Mutating a minibinder against a Streptomyces DUF3224 protein

The target is a DUF3224 domain-containing protein from Streptomyces, or possibly one domain of it: MNWSITRAAGVVALSLTASVLAATPGSAADSQILSHYYDPGTEIVPSTDIVCAPGGTAIHGSATFGTQPGDVWQGTTTYDYCLYPESTPGQYRYVGTETLTGSAEGCGSGSFTWIGRGSTAGGGTWRIVRRSGTGDLADARGSGTNTATTSPTLENYGHFRGVFAC

The starting design is a helical minibinder of 65 residues: MKTIDEIIEELAEEFGLDKEEAKEAFEDRLEIYLERKGKDKSDLSYNELLTYAESVLKEFLKYSK

Modelled complex:
Amino acid sequence: MNWSITRAAGVVALSLTASVLAATPGSAADSQILSHYYDPGTEIVPSTDIVCAPGGTAIHGSATFGTQPGDVWQGTTTYDYCLYPESTPGQYRYVGTETLTGSAEGCGSGSFTWIGRGSTAGGGTWRIVRRSGTGDLADARGSGTNTATTSPTLENYGHFRGVFAC
Amino acid sequence: MKTIDEIIEELAEEFGLDKEEAKEAFEDRLEIYLERKGKDKSDLSYNELLTYAESVLKEFLKYSK
Repeated sequence: MNWSITRAAGVVALSLTASVLAATPGSAADSQILSHYYDPGTEIVPSTDIVCAPGGTAIHGSATFGTQPGDVWQGTTTYDYCLYPESTPGQYRYVGTETLTGSAEGCGSGSFTWIGRGSTAGGGTWRIVRRSGTGDLADARGSGTNTATTSPTLENYGHFRGVFAC
Repeated sequence: MKTIDEIIEELAEEFGLDKEEAKEAFEDRLEIYLERKGKDKSDLSYNELLTYAESVLKEFLKYSK
């Protein structure tokens, strides 16, 4: 019996799990938009808290989360990212940390930190650092994806999607 | 029969994802899922676990660069 990912296409197939395929429990159905964010780009400065690999630029800045009705996360972030040029000019791969201070619907107020990685040309992934939370968010956990759009004036915006618990 | 860690590592390699990041991200997702369902890991069949892992890692691939 072969359990490799090459059988993933069989999830859609008629074989043994066709009826389960449409509503795979606890997977994509659990992911939701958690928050939209906006970064005006005007407060970005060199980071003093991180060291990047050769070719990287360390930046520090902040963003607003909870910019749309129904957002789960609300507050402001501070972040530290390493930016590495991509082959397309003006596009960067990023990796770093971001800390939200604010609140999460159904949880209360506090702070938590995630590791983020991706590209300024479309987005990436995020994962909350275990035990990074404070206050009502002390047990914050989760992971998911995000979009990222960077305007010509260096505004950066998008949304975070995934699963979050407190 | 493969362990959950082996499943995640094989899927991460197939999708071109970092194995350690995929494992850590999935662990949080599985833990939350089990808590919400009132289950523990032994309550999932191998096929349920495989299907869930594939769906989670495909989500990361779909929304990453």

The site lies mainly on the target's strands, where the arginines R117, R127, R130 and R141 accompany the small residues S143, G144 and T145 and the nonpolar V163 and A165. The target's stretch from T24 to S31 also takes part. The binder meets this surface with its second and third helices. All structures and outcomes here are computed predictions, and none comes from an experiment. Each trial makes one mutation in the parent, the best design so far.

What does R29Y do, replacing an arginine in the binder's second helix that hydrogen-bonds to target S31 and rests against S143 and V163? Predicted affinity rises, and this variant becomes the parent. The tyrosine lies against target G144 and V163. The pose shifts, so that binder D28 hydrogen-bonds to target S143 and binder I32 reaches target F164, though binder E21 loses its salt bridge to target R127. An uncharged ring may suit this patch better than another positive charge near so many arginines.

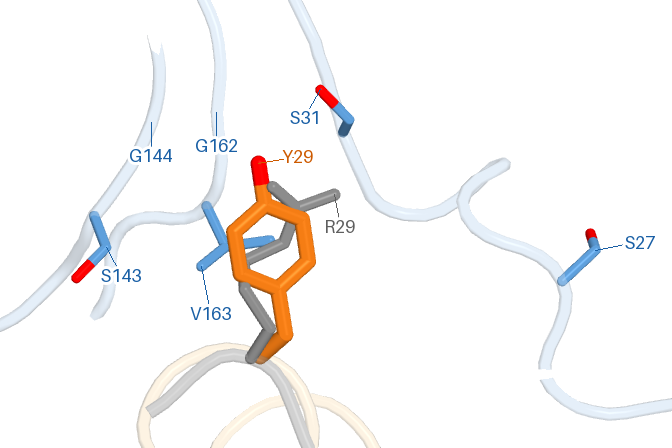
R29Y, with the old side chain in gray, the new in orange, and target residues including S31, S143, G144 and V163 in blue. Each close-up shows one of several predicted models, with close polar atoms joined by dashes; only those that persist from model to model count as bonds in the text.

How does Y52I fare in the third helix, where the tyrosine touches target S27 and A28? The predicted effect is strongly negative. The variant cannot be placed reliably on the target. Perhaps a short, branched side chain cannot fill the space of the ring.

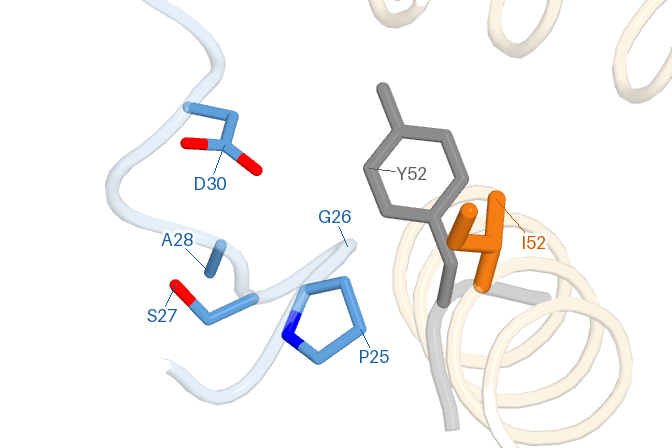
Y52I, with target G26, S27, A28 and D30.

What follows from E31Y, which replaces a second-helix glutamate salt-bridged to target R130? Predicted affinity falls sharply. The tyrosine leans on target R141 in a shifted pose, while binder E35 loses its salt bridge to that arginine and binder R36 its hydrogen bond to the backbone of target F164. The new packing apparently cannot repay these polar losses.

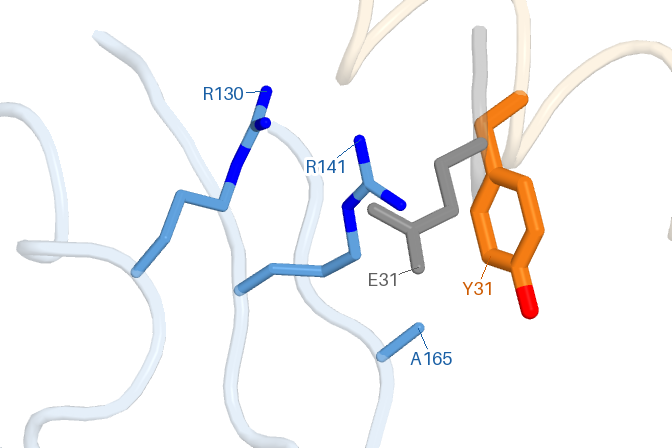
E31Y, with target R130, R141 and A165.

Binder S55, in the third helix, touches target S27 and hydrogen-bonds to the backbone of A28, so what will S55N do? It has a large negative predicted effect. No dependable pose emerges, and the larger amide may simply not fit so close to the target's backbone.

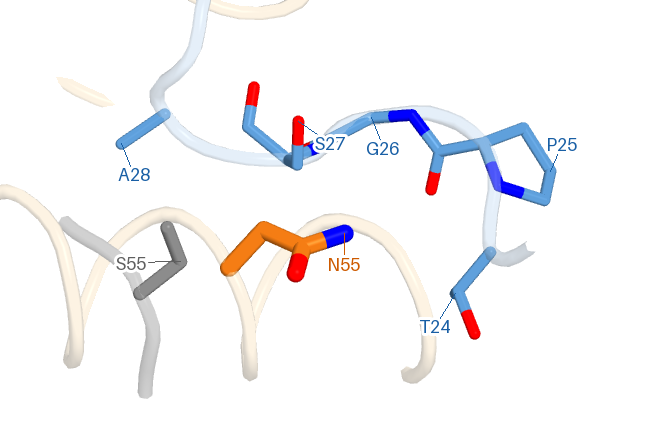
S55N laid onto the parent's pose, with target G26, S27 and A28.

What about D28G, at a second-helix aspartate that pairs with target R130, touches G142 and hydrogen-bonds to S143? Predicted affinity falls a long way, and the binder's placement becomes uncertain. Glycine offers no side chain for these contacts and tends to loosen helices, and either could matter.

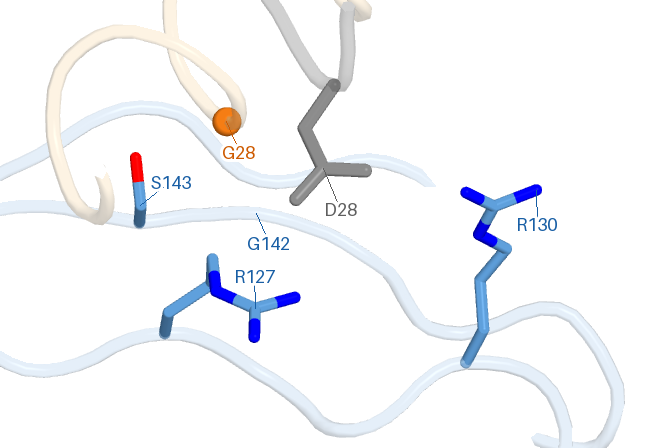
D28G, with target R127, R130, G142 and S143.

What happens when E31K reverses the charge of the binder glutamate paired with target R130? The predicted effect is heavily negative, with no trustworthy pose. Lysine would probably repel the arginine, and the tyrosine and lysine results together suggest that this position needs its acid.

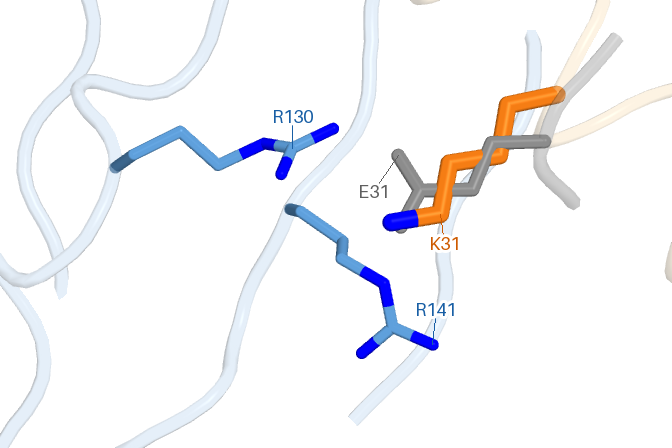
E31K laid onto the parent's pose, with target R130 and R141.

Does E48G matter, given that this third-helix glutamate has no lasting contact with the target? Predicted affinity falls steeply, and the complex is left poorly defined. The contacts do not explain this, although glycine might weaken the helix.

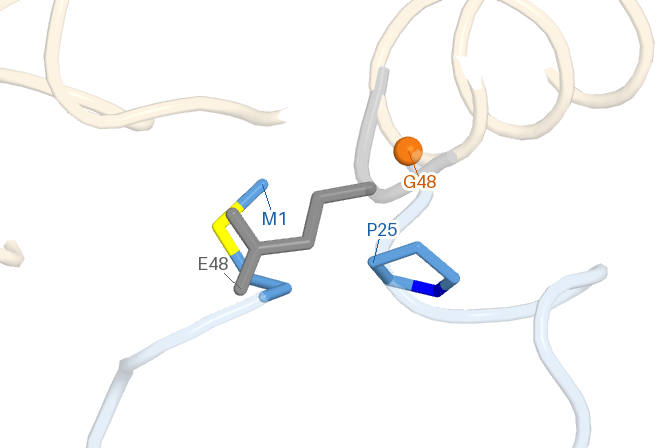
E48G, with target M1 and P25.

What comes of E59F, where the third-helix glutamate touches target A28 and hydrogen-bonds to S31? The result is a large fall in predicted affinity. Without a reliable pose the cause is a guess, but phenylalanine cannot keep that hydrogen bond and adds bulk at a polar spot.

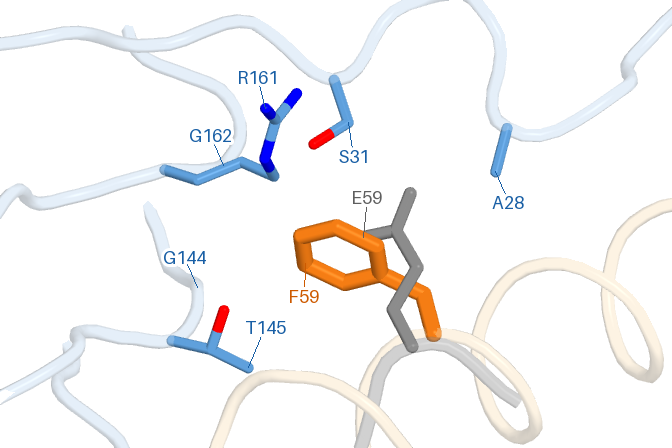
E59F laid onto the parent's pose, with target A28, S31 and R161.

How does Y52L do, putting leucine where the binder's tyrosine meets target S27 and A28? Its predicted effect is strongly negative, and no clear binding mode appears. Leucine suits helices better than isoleucine does, so their shared outcome points toward the loss of tyrosine's ring or hydroxyl.

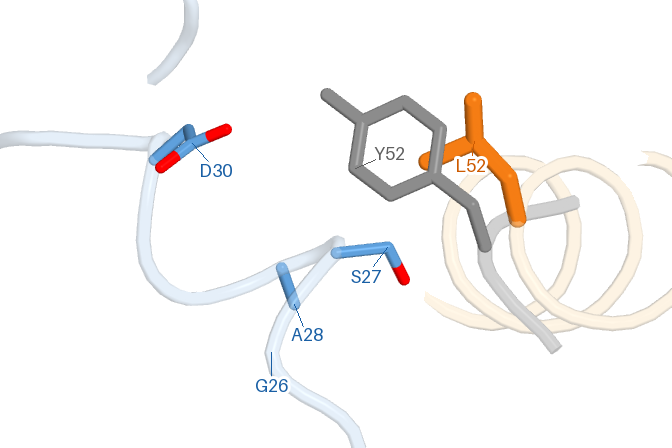
Y52L, with target G26, S27, A28 and D30.

What should we expect of Y33K, at a second-helix tyrosine that only grazes target G26 and D30? The predicted effect is positive, and the mutation joins R29Y in the parent. The lysine lies against target D30 and forms a salt bridge with it, plausibly the source of the gain. As the pose shifts, binder F15 reaches target T145 and binder A25 meets target R127. In exchange, binder D28 leaves target G142 and S143, and binder E59 comes near the like charge of target D30.

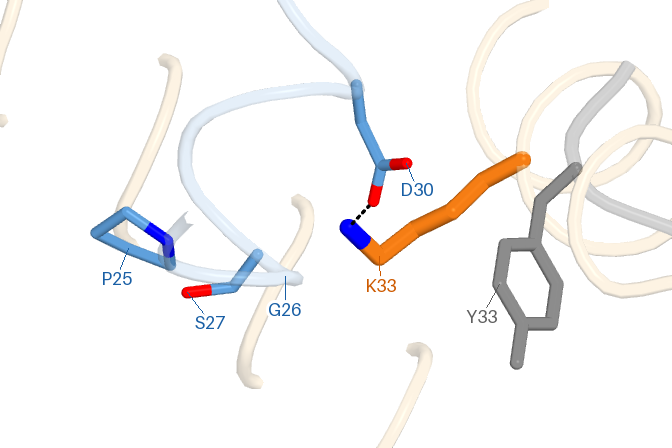
Y33K, with target P25, G26, S27 and D30.

In this parent, binder Y52 has no steady hold on the target, so what does Y52I do now? Predicted affinity again falls sharply. The isoleucine makes no lasting contact either, so the interface offers no explanation. The tyrosine may instead support the binder's own fold, which would fit the earlier replacements too.

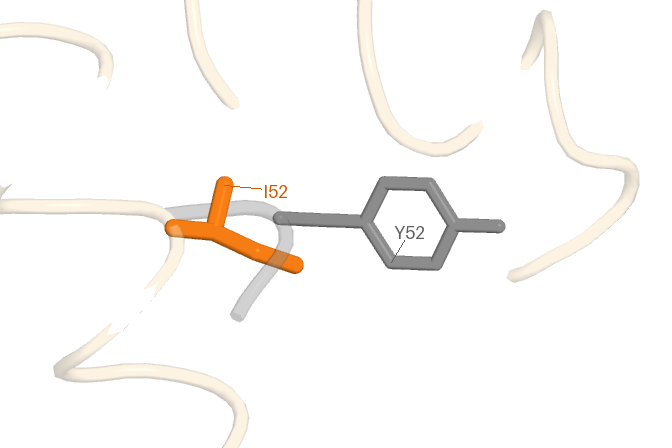
Y52I, with no target residue near enough to be drawn.

What does K33H bring, in place of the binder lysine paired with target D30? It brings a large negative predicted effect and an uncertain pose. Histidine is shorter and mostly neutral, so, like the original tyrosine, it is probably a poorer partner for the aspartate.

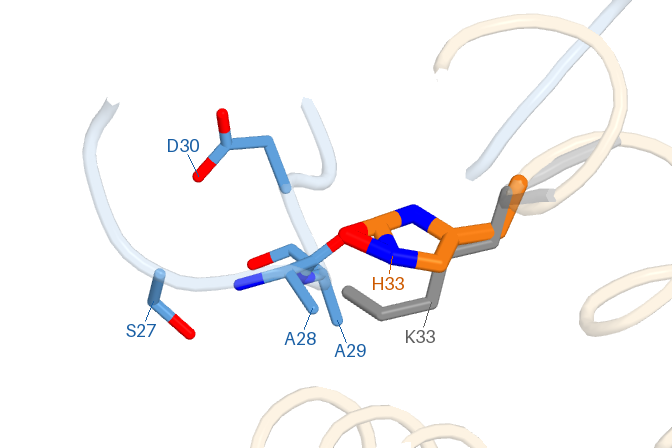
K33H, with target S27, A28, A29 and D30.

Binder Y29 now rests on target S143 and V163, so how will Y29L turn out? Predicted affinity falls far below the parent's. The variant finds no convincing placement, which suggests that hydrophobic character alone cannot stand in for the flat ring and its polar tip.

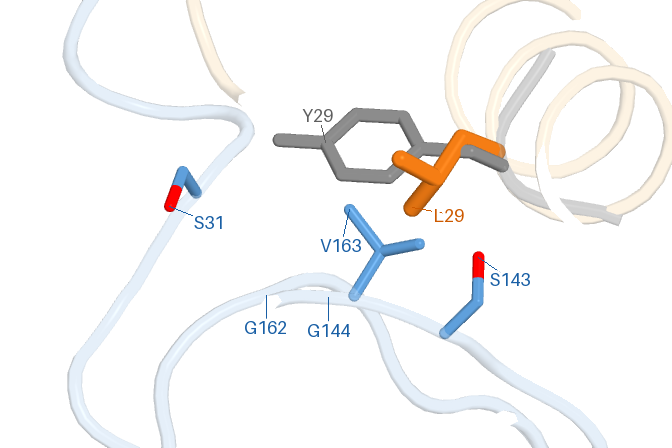
Y29L laid onto the parent's pose, with target S143, G144 and V163.

And what of Y29N, which swaps that same ring on target S143 and V163 for a small amide? The predicted effect is negative, though less so than with leucine. The asparagine keeps contact with target V163 and makes backbone-mediated hydrogen bonds with S143. Binder E59 regains its hydrogen bond to target S31, but binder K33 loses its salt bridge to target D30. Polar bonding seems to make up for only part of what the tyrosine supplies.

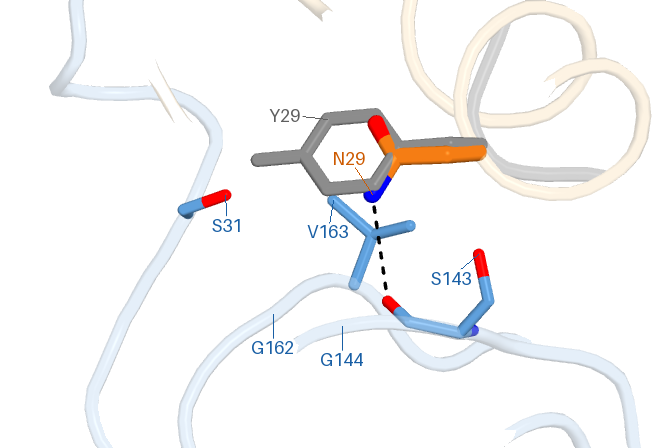
Y29N, with target S31, S143, G144 and V163.

What is the effect of R36P, at a second-helix arginine that hydrogen-bonds to the backbones of target D30 and F164? Predicted affinity falls steeply, and the pose is left in doubt. Proline cannot donate those bonds and is likely to distort the helix as well.

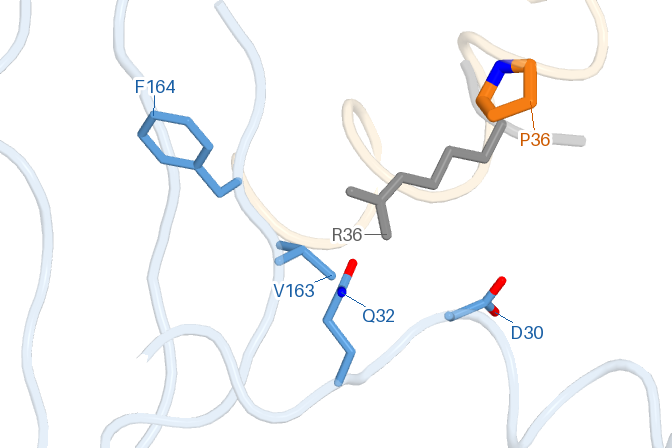
R36P laid onto the parent's pose, with target D30, Q32, V163 and F164.

How does the first helix respond to F15L, where the phenylalanine sits against target T125 and T145? The predicted effect is large and negative. The pose shifts and the leucine touches only target T125, so the ring's breadth may be needed to span both threonines.

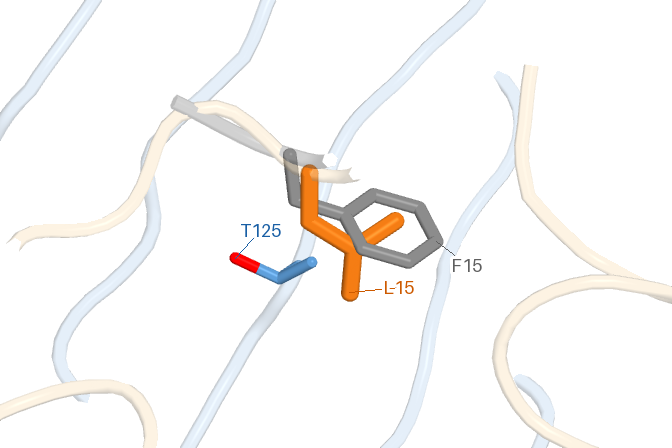
F15L, with the old binder laid onto the new pose and target T125 drawn.

What happens with E35Q, which keeps the size but removes the charge of a second-helix glutamate paired with target R141? There is a steep fall in predicted affinity. The glutamine holds no steady contact, and in the shifted pose binder K33 loses its salt bridge to target D30, although binder E59 also escapes that aspartate's like charge. The pairing with target R141 may help keep the whole helix in register.

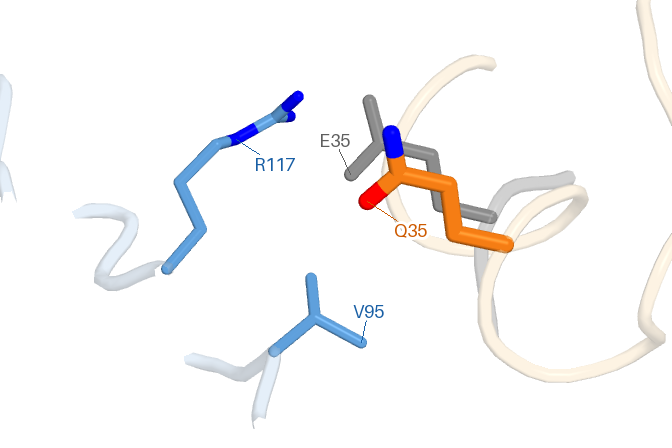
E35Q, with the old binder laid onto the new pose and target V95 and R117 drawn.

What does an added hydroxyl do in F60Y, at a third-helix ring lying on target G144 and T145? The predicted effect is strongly negative. The binder adopts a different pose, in which the tyrosine has no stable contact with the target. Glycine lets a ring approach the backbone closely, and there may be neither room nor a partner for the hydroxyl.

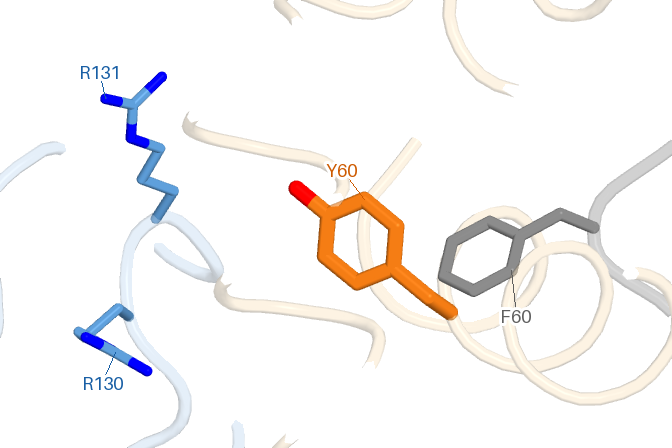
F60Y, with the old binder laid onto the new pose and target R130 and R131 drawn.

The best design carries R29Y and Y33K, with a confidently modelled interface and a predicted affinity far above that of the start: MKTIDEIIEELAEEFGLDKEEAKEAFEDYLEIKLERKGKDKSDLSYNELLTYAESVLKEFLKYSK

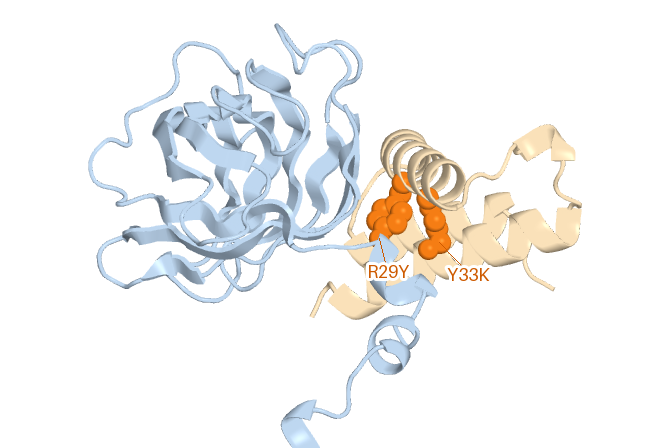
The whole final complex, with the target in pale blue, the binder in pale orange and the side chains changed by R29Y and Y33K as orange spheres.

What, then, does this target want from a binder? The predictions favor a second helix that presents acids to the target's arginines, with binder E21 facing target R117, E24 facing R127, D28 and E31 facing R130, and E35 facing R141. Of these, the binder's D28, E31 and E35 are the ones tested, and each replacement is costly. Positive side chains are favored where they have a partner, with binder K33 at target D30 and binder R36 at the backbones of target D30 and F164.

On the uncharged part of the strands, the predictions favor broad rings: binder Y29 on target S143 and V163, binder F15 on target T125 and T145, and binder F60, without a hydroxyl, on target G144 and T145. Binder I32 adds nonpolar packing around target V163, though no trial tests it. The predictions also favor keeping the binder's small S55 and polar E59, along with E48 and Y52, which seem to matter even without steady target contact. They argue against neutralizing or reversing the paired charges, trading the rings for aliphatic side chains, and putting glycine or proline into the helices that face the target.